Q: The target is a bacterial DUF4411 family protein, with this sequence: MYVLDTNVISNLHKNYYRKRFVSLWEAFDQLVAGGEITSTREAYHELHDGAPGGDTEWAKANERLFTTPDAKEGAFVGKIYSVAHFQANIEKQKLFKGGRNADAFIVARAYAIGGTVVTMERLKPHAVKVPNICDHFKIPYLDLEGFMESEGWEF

The starting minibinder is: MKKEEIEEAVKELSFDVEGALLVIVEKLYDKGEISEEQKNALQELIFEAFNEFREKAKKVINS

Co-folded model of the target and the binder:
């Protein structure tokens, strides 16, 4: 089961126009119908802070995939922010994103369901992004190419 | 129980309580009972309070 970061949802809609990439979207829509795709309410809100587009329309039509955190997720978010260098991620988000922090909730969702995070971010030394959080807590994660490879997508 | 075991038990319970509060705040926001700014402010206060609690509790347990 995959937990999608906002940047994956946006990248798919930006780079893979539905009317041009029909078989890709059929495969993706089957994963959604099969219950293999989820995210979190904070990711839904983060998407809708940006410009309207195919990604925000898709998220609205699939709002049920973006769940409110449960107790296990909440406890894990607390664990993430108990680590001093991940505290810095909150402060950066106040400066640039108005205080939103979908990153911690995305990783906590994957922890709670035993899922895999899918993100466009790359692991970078000293960063405090999704791959850094996943690496610290041994949560599996993939980039978009790894996601397509994991599903055996060849179009 | 040994001091290390007591410290760990208090820490794990603190995450459960912190988590319950974070979830309540998310639910209030999702229901439209609080603004986004209020949600962010409350969750930030919760993070700070529980980080401080764990640090102080550790010192008390190990004194």
């Amino acid at each position: 089961m995959y937990v999608l970061d906002t940047n994956v949802i946006s990248n798919l809609h930006k780079n893979y126009y539905r009317k041009r990439f029909v078989s890709l979207w059929e495969a993706f829509d089957q994963l959604v119908a099969g219950g293999e795709i989820t995210s979190t309410r904070e990711a839904y809100h983060e998407l809708h802070d940006g410009a309207p587009g195919g990604d925000t329309e898709w998220a609205k039509a699939n709002e049920r995939l973006f769940t409110t955190p449960d107790a296990k997720e909440g406890a894990f978010v607390g664990k993430i922010y108990s680590v001093a260098h991940f505290q810095a991620n909150i402060e950066k988000q106040k400066l640039f994103k108005g205080g939103r922090n979908a990153d911690a909730f995305i990783v906590a969702r994957a922890y709670a369901i035993g899922g895999t995070v899918v993100t466009m971010e790359r692991l970078k030394p000293h960063a405090v992004k999704v791959p850094n959080i996943c690496d610290h807590f041994k949560i599996p994660y993939l980039d978009l190419e790894g996601f397509m490879e994991s599903e055996g997508w060849e179009f | 129980m040994k001091k290390e075991e007591i410290e760990e038990a208090v820490k794990e319970l603190s995450f459960d309580v912190e988590g319950a509060l974070l979830v309540i705040v998310e639910k209030l926001y999702d229901k439209g009972e609080i603004s986004e700014e209020q949600k962010n402010a409350l969750q930030e206060l919760i993070f700070e309070a529980f980080n401080e609690f764990r640090e102080k509790a550790k010192k008390v347990i190990n004194s």

A: All structures and binding effects described here are computed predictions, not measurements.

Q: Say whether N51L, in the binder's second helix, hurts or helps binding.

A: Hurts, by prediction. N51 hydrogen-bonds to the backbone of target Y81, whereas leucine only rests against target S82. Losing that polar anchor probably explains the drop, and N51 stays.

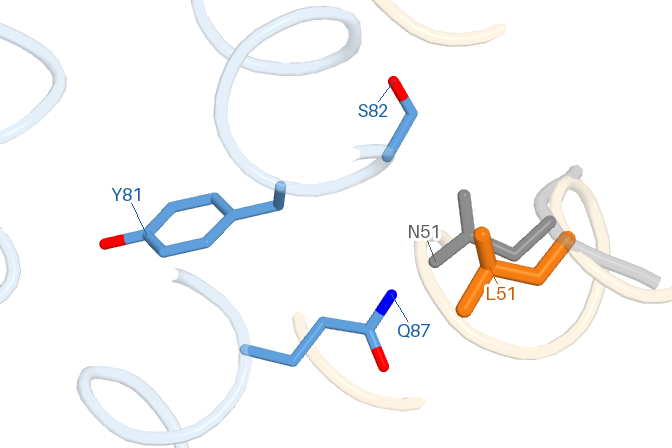
Binder N51L near target Y81, S82 and Q87, with the old side chain gray, the new one orange and target residues blue. These views use one predicted model apiece and draw its polar contacts as dashes; only those that persist from model to model count as bonds in the text.

Q: Tell me whether E48R, in the same helix, affects binding.

A: It seems to: predicted binding improves. E48 has no lasting partner, while arginine forms a salt bridge with target E91. A positive charge apparently suits this acidic neighbor, and the variant becomes the current lead.

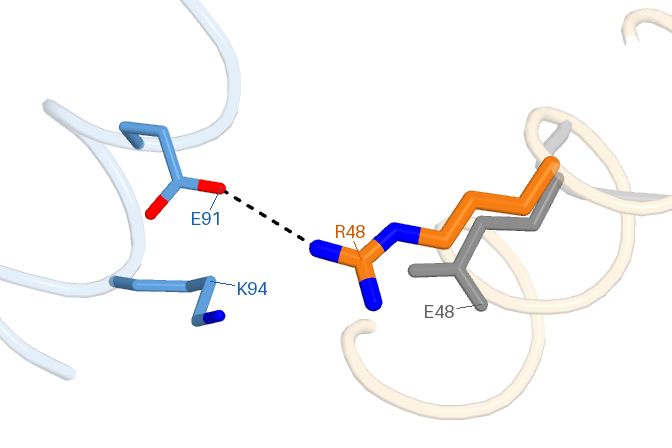
Binder E48R near target E91 and K94.

Q: Can you tell me whether E26N, in the first helix, improves or worsens binding?

A: Worsens it, in the model. E26 lies against target P69 and E42, despite sharing the latter's charge. Asparagine keeps the P69 contact and hydrogen-bonds to E42, which looks favorable, so the contacts don't explain the loss. E26 stays.

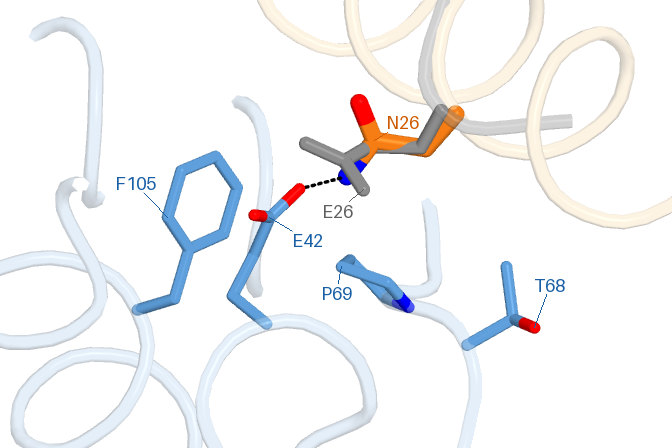
Binder E26N near target E42, T68, P69 and F105.

Q: Would Q43N, in the second helix, hurt the binder's grip?

A: Yes, it is predicted to weaken binding greatly. Q43 hydrogen-bonds to target N101. Asparagine, a carbon shorter, finds no regular partner, probably leaving a polar group unsatisfied. Binder Y29 gains a hydrogen bond to target R100, but the variant is dropped.

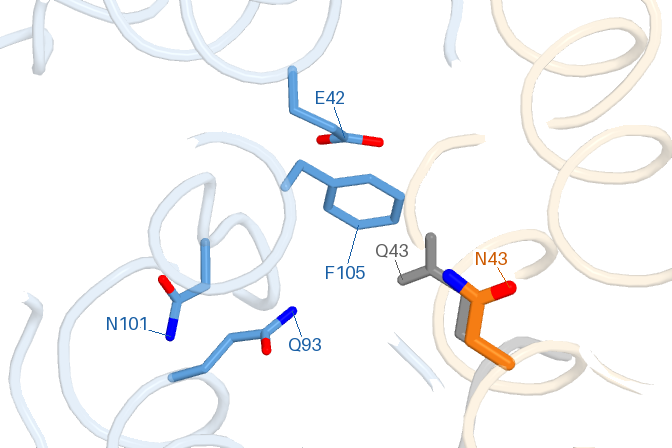
Binder Q43N near target E42, Q93, N101 and F105.

Q: Is binding lower or higher after E12R, F15A, E44D and R48V together?

A: Far lower, as predicted. In the current lead, binder E12, E44 and R48 form salt bridges with target K79, K94 and E91 respectively, and F15 covers target G78, K79 and S82. The variant cannot be placed reliably. Disturbing charge pairs and shrinking the ring may both matter, but no substitution can be singled out.

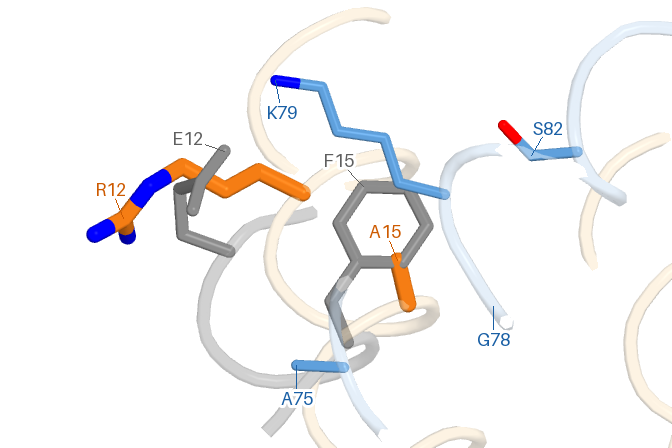
Binder F15A and E12R near target A75, G78, K79 and S82.

Q: Say whether combining F15P, E26K, Q43I and E44I hurts or helps.

A: Hurts badly, the prediction says. The replaced residues span both helices, meeting target K79, E42, N101 and K94, among others, and the new binding arrangement is uncertain. Proline may disrupt the first helix, though its effect isn't isolated. The current lead stands.

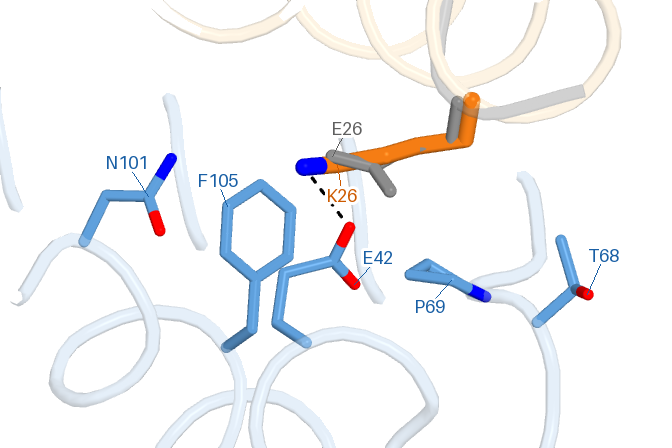
Binder E26K near target E42, T68, P69, N101 and F105.

Q: Tell me whether E12F, F15I, E26D and N51Q together affect binding.

A: They seem to: modelled binding weakens sharply. Phenylalanine cannot replace E12's salt bridge with target K79, and the others alter the side chains meeting target G78, P69 and Y81. With no trustworthy placement, the cause stays unresolved, and none is kept.

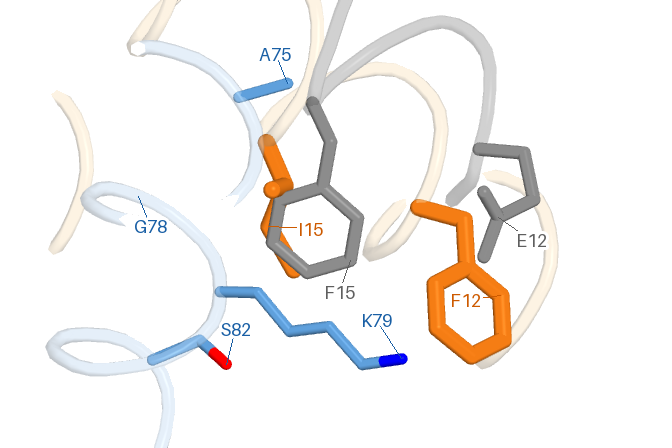
Binder F15I and E12F near target A75, G78, K79 and S82.

Q: Does K27Y, in the first helix, improve or worsen binding?

A: Worsens it, by prediction. K27 only grazes target T68, and tyrosine makes no consistent contact. So small a change hardly explains the result, but K27 stays.

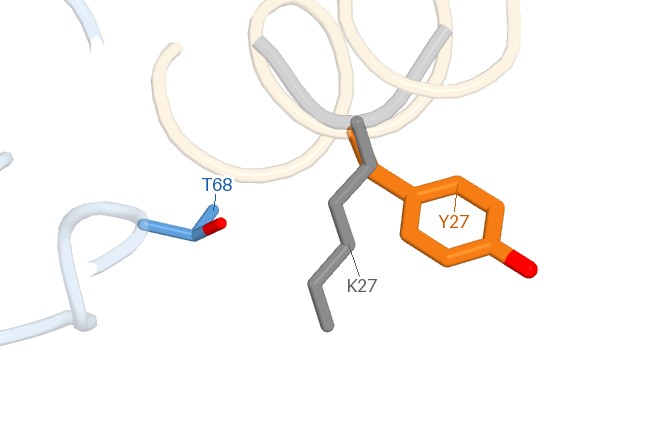
Binder K27Y near target T68.

Q: Would A20D, N40F, E44L and F47I together hurt the grip?

A: No, they are expected to improve it. N40 merely brushes target G98 and G99, whereas phenylalanine nestles among target I90, K94, G99 and R100. L44 gives up the salt bridge to target K94 and lies along K94 and E91, no longer opposing E91's charge. I47 keeps target Y81 but loses V77 and I90, and D20 just reaches target A71.

Binder K39 and N51 also gain hydrogen bonds to target N101 and Q87, respectively. Added nonpolar burial may drive the gain, though the credit can't be divided. All four enter the current lead.

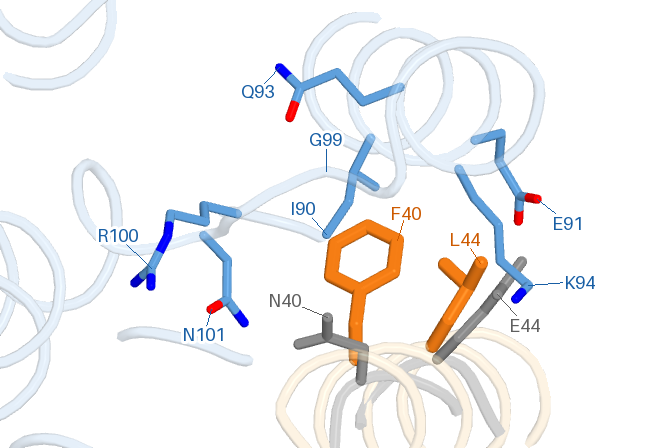
Binder N40F and E44L near target I90, E91, Q93, K94, G99, R100 and N101.

Q: Is binding lower or higher after D16W, K39Y, L44Y and I47L?

A: Lower, in the model. W16 extends a faint contact with target A75 to A71 and K72, Y44 hydrogen-bonds to target E91, and L47 adds target I90. But Y39 replaces the salt bridge to target E42 with a hydrogen bond, and both position 44 and binder F40 lose target K94. Such losses may outweigh the additions, and the variant is set aside.

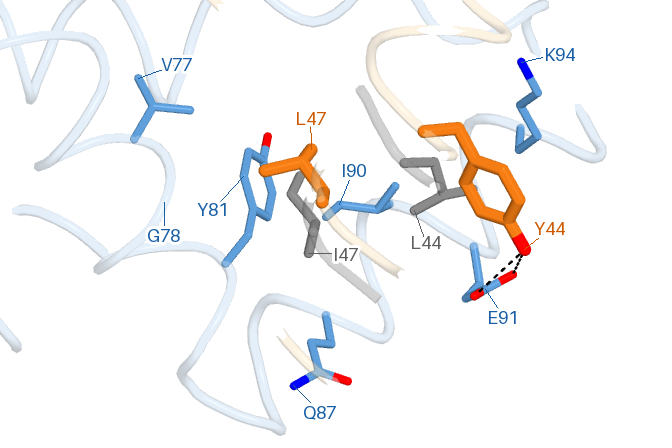
Binder L44Y and I47L near target V77, G78, Y81, Q87, I90, E91 and K94.

Q: Say whether A9V, in the first helix, hurts or helps.

A: Neither; predicted binding is about the same. Neither side chain engages the target. Binder K39's hydrogen bond to target N101 disappears at little apparent cost, and A9 stays.

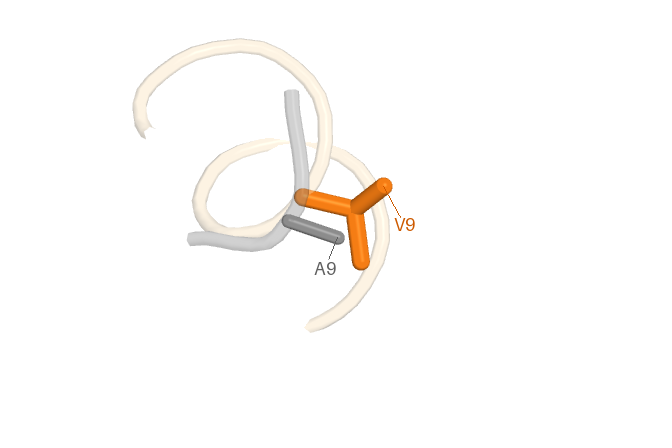
Binder A9V, with no target residue close enough to draw.

Q: Tell me whether E18D, in the same helix, affects binding.

A: It seems to: computed binding weakens greatly. Both side chains only skim target G78. Binder I47 gains target Q87 and binder K39 loses target N101, which hardly accounts for the drop. Aspartate's lower helix propensity might contribute. E18 stays.

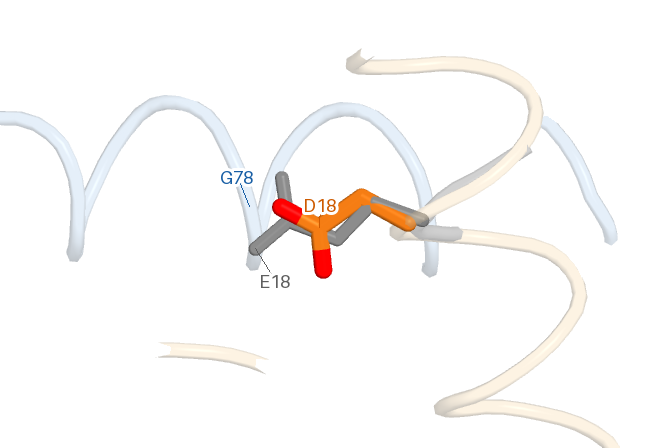
Binder E18D near target G78.

Q: Can you tell me whether Y29W with Q43I improves or worsens binding?

A: Improves it, by prediction. Y29 rests on target H45, while the broader tryptophan also covers target R41 and E42. In the second helix, I43 exchanges the hydrogen bond to target N101 for nonpolar contact with target F105. Unlike asparagine, it thus finds a new partner, so that bond seems replaceable. Either substitution could supply the gain, and both join the current lead.

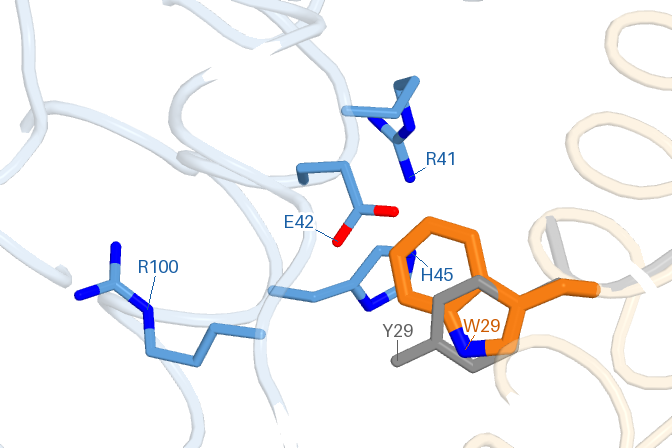
Binder Y29W near target R41, E42, H45 and R100.

Q: Would L44I hurt the grip?

A: No, binding is predicted to hold about steady. Both isomers touch target I90, E91 and K94, suggesting that this spot accepts either branching pattern. L44 stays.

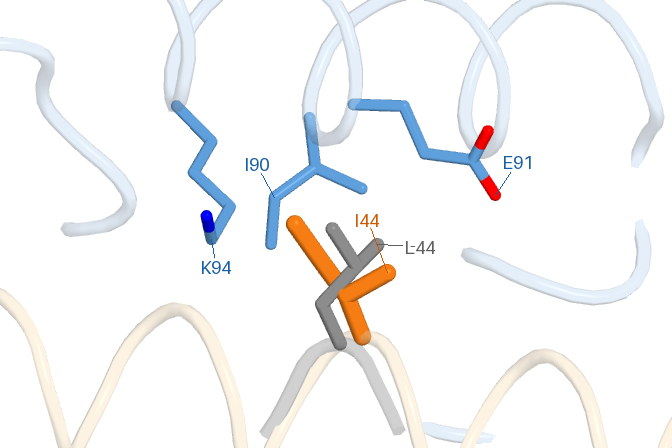
Binder L44I near target I90, E91 and K94.

Q: Is binding lower or higher after E12D, L22Q, E26R and D30T?

A: Much lower, in the prediction. The binder shifts position. D12 loses the salt bridge to target K79, and Q22 leaves target V77 to hydrogen-bond with the backbone of G74. T30 loses aspartate's salt bridge to target R41 and hydrogen bond to H45. R26 does pair with target E42, but the combined losses along the first helix probably outweigh that. None is kept.

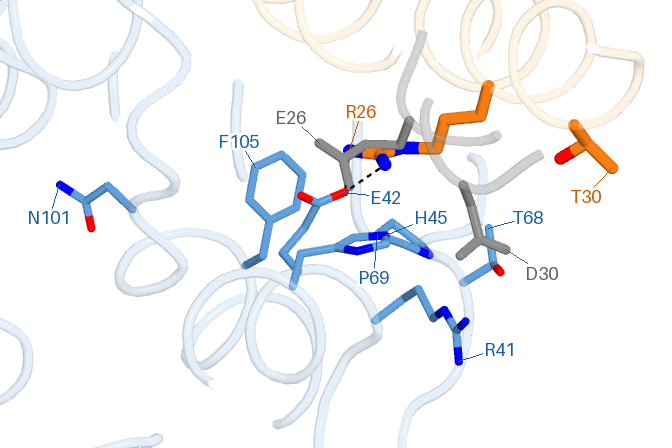
Binder E26R and D30T near target R41, E42, H45, T68, P69, N101 and F105.

Q: Say whether I47H with R48K hurts or helps.

A: Hurts greatly, as modelled. I47 leans on target Y81; histidine hydrogen-bonds to that residue's backbone and also touches target S82 and Q87. Binder N51 meanwhile loses its bonds to Y81 and Q87, perhaps displaced. K48, though still positive, loses arginine's salt bridge to target E91. Either change could be responsible, and the current lead stands.

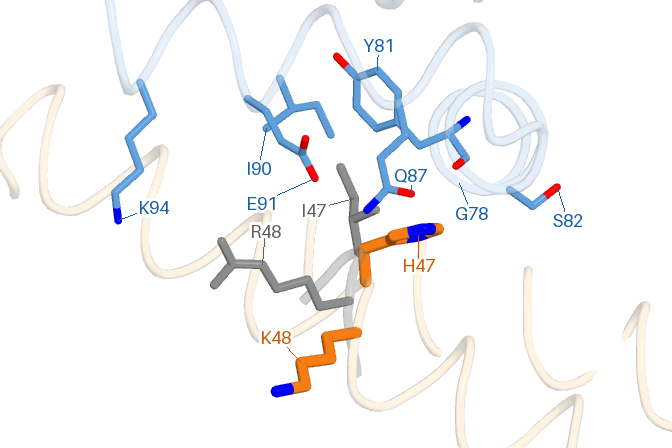
Binder I47H and R48K near target G78, Y81, S82, Q87, I90, E91 and K94.

Q: Which design is best overall?

A: The one carrying A20D, Y29W, N40F, Q43I, E44L, F47I and E48R. It is predicted to bind far better than the start, with a confidently modelled interface.

Its sequence is: MKKEEIEEAVKELSFDVEGDLLVIVEKLWDKGEISEEQKFALILLIIRAFNEFREKAKKVINS

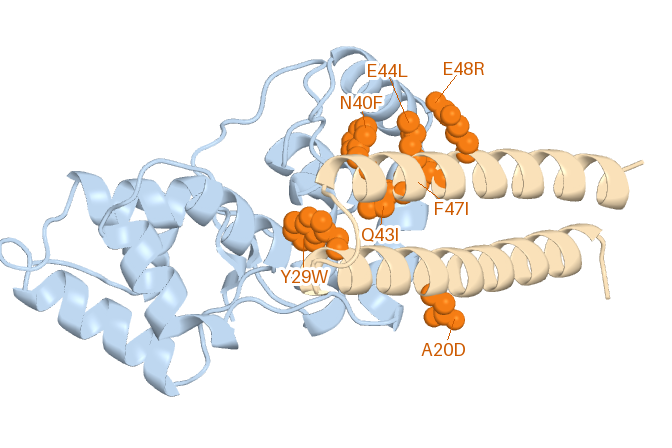
The final complex, with the target pale blue, the binder pale orange and side chains that differ from the start as orange spheres.

Q: What does this target want from a binder?

A: The predictions favor a nonpolar face on the binder's second helix: aromatic F40 against target I90, K94 and the G99–R100 loop, I43 against F105, leucine or isoleucine at 44 beside I90, and I47 against Y81. On the first helix, binder W29 covers target R41, E42 and H45, F15 covers G78, K79 and S82, and L22 and V23 meet V77 and P69. Support for these comes mostly from contacts and combined substitutions.

Among polar residues, single substitutions support binder R48 for target E91, N51 for the Y81 backbone, and E26 despite nearby target E42. The best design also pairs binder E12, D30 and K39 with target K79, R41 and E42, respectively.

The predictions disfavor leucine at binder position 51, tyrosine at 27, and the shorter polar replacements E18D, E26N and Q43N. They also argue against judging a substitution by its new contacts alone, since a variant can add hydrogen bonds and still fare worse.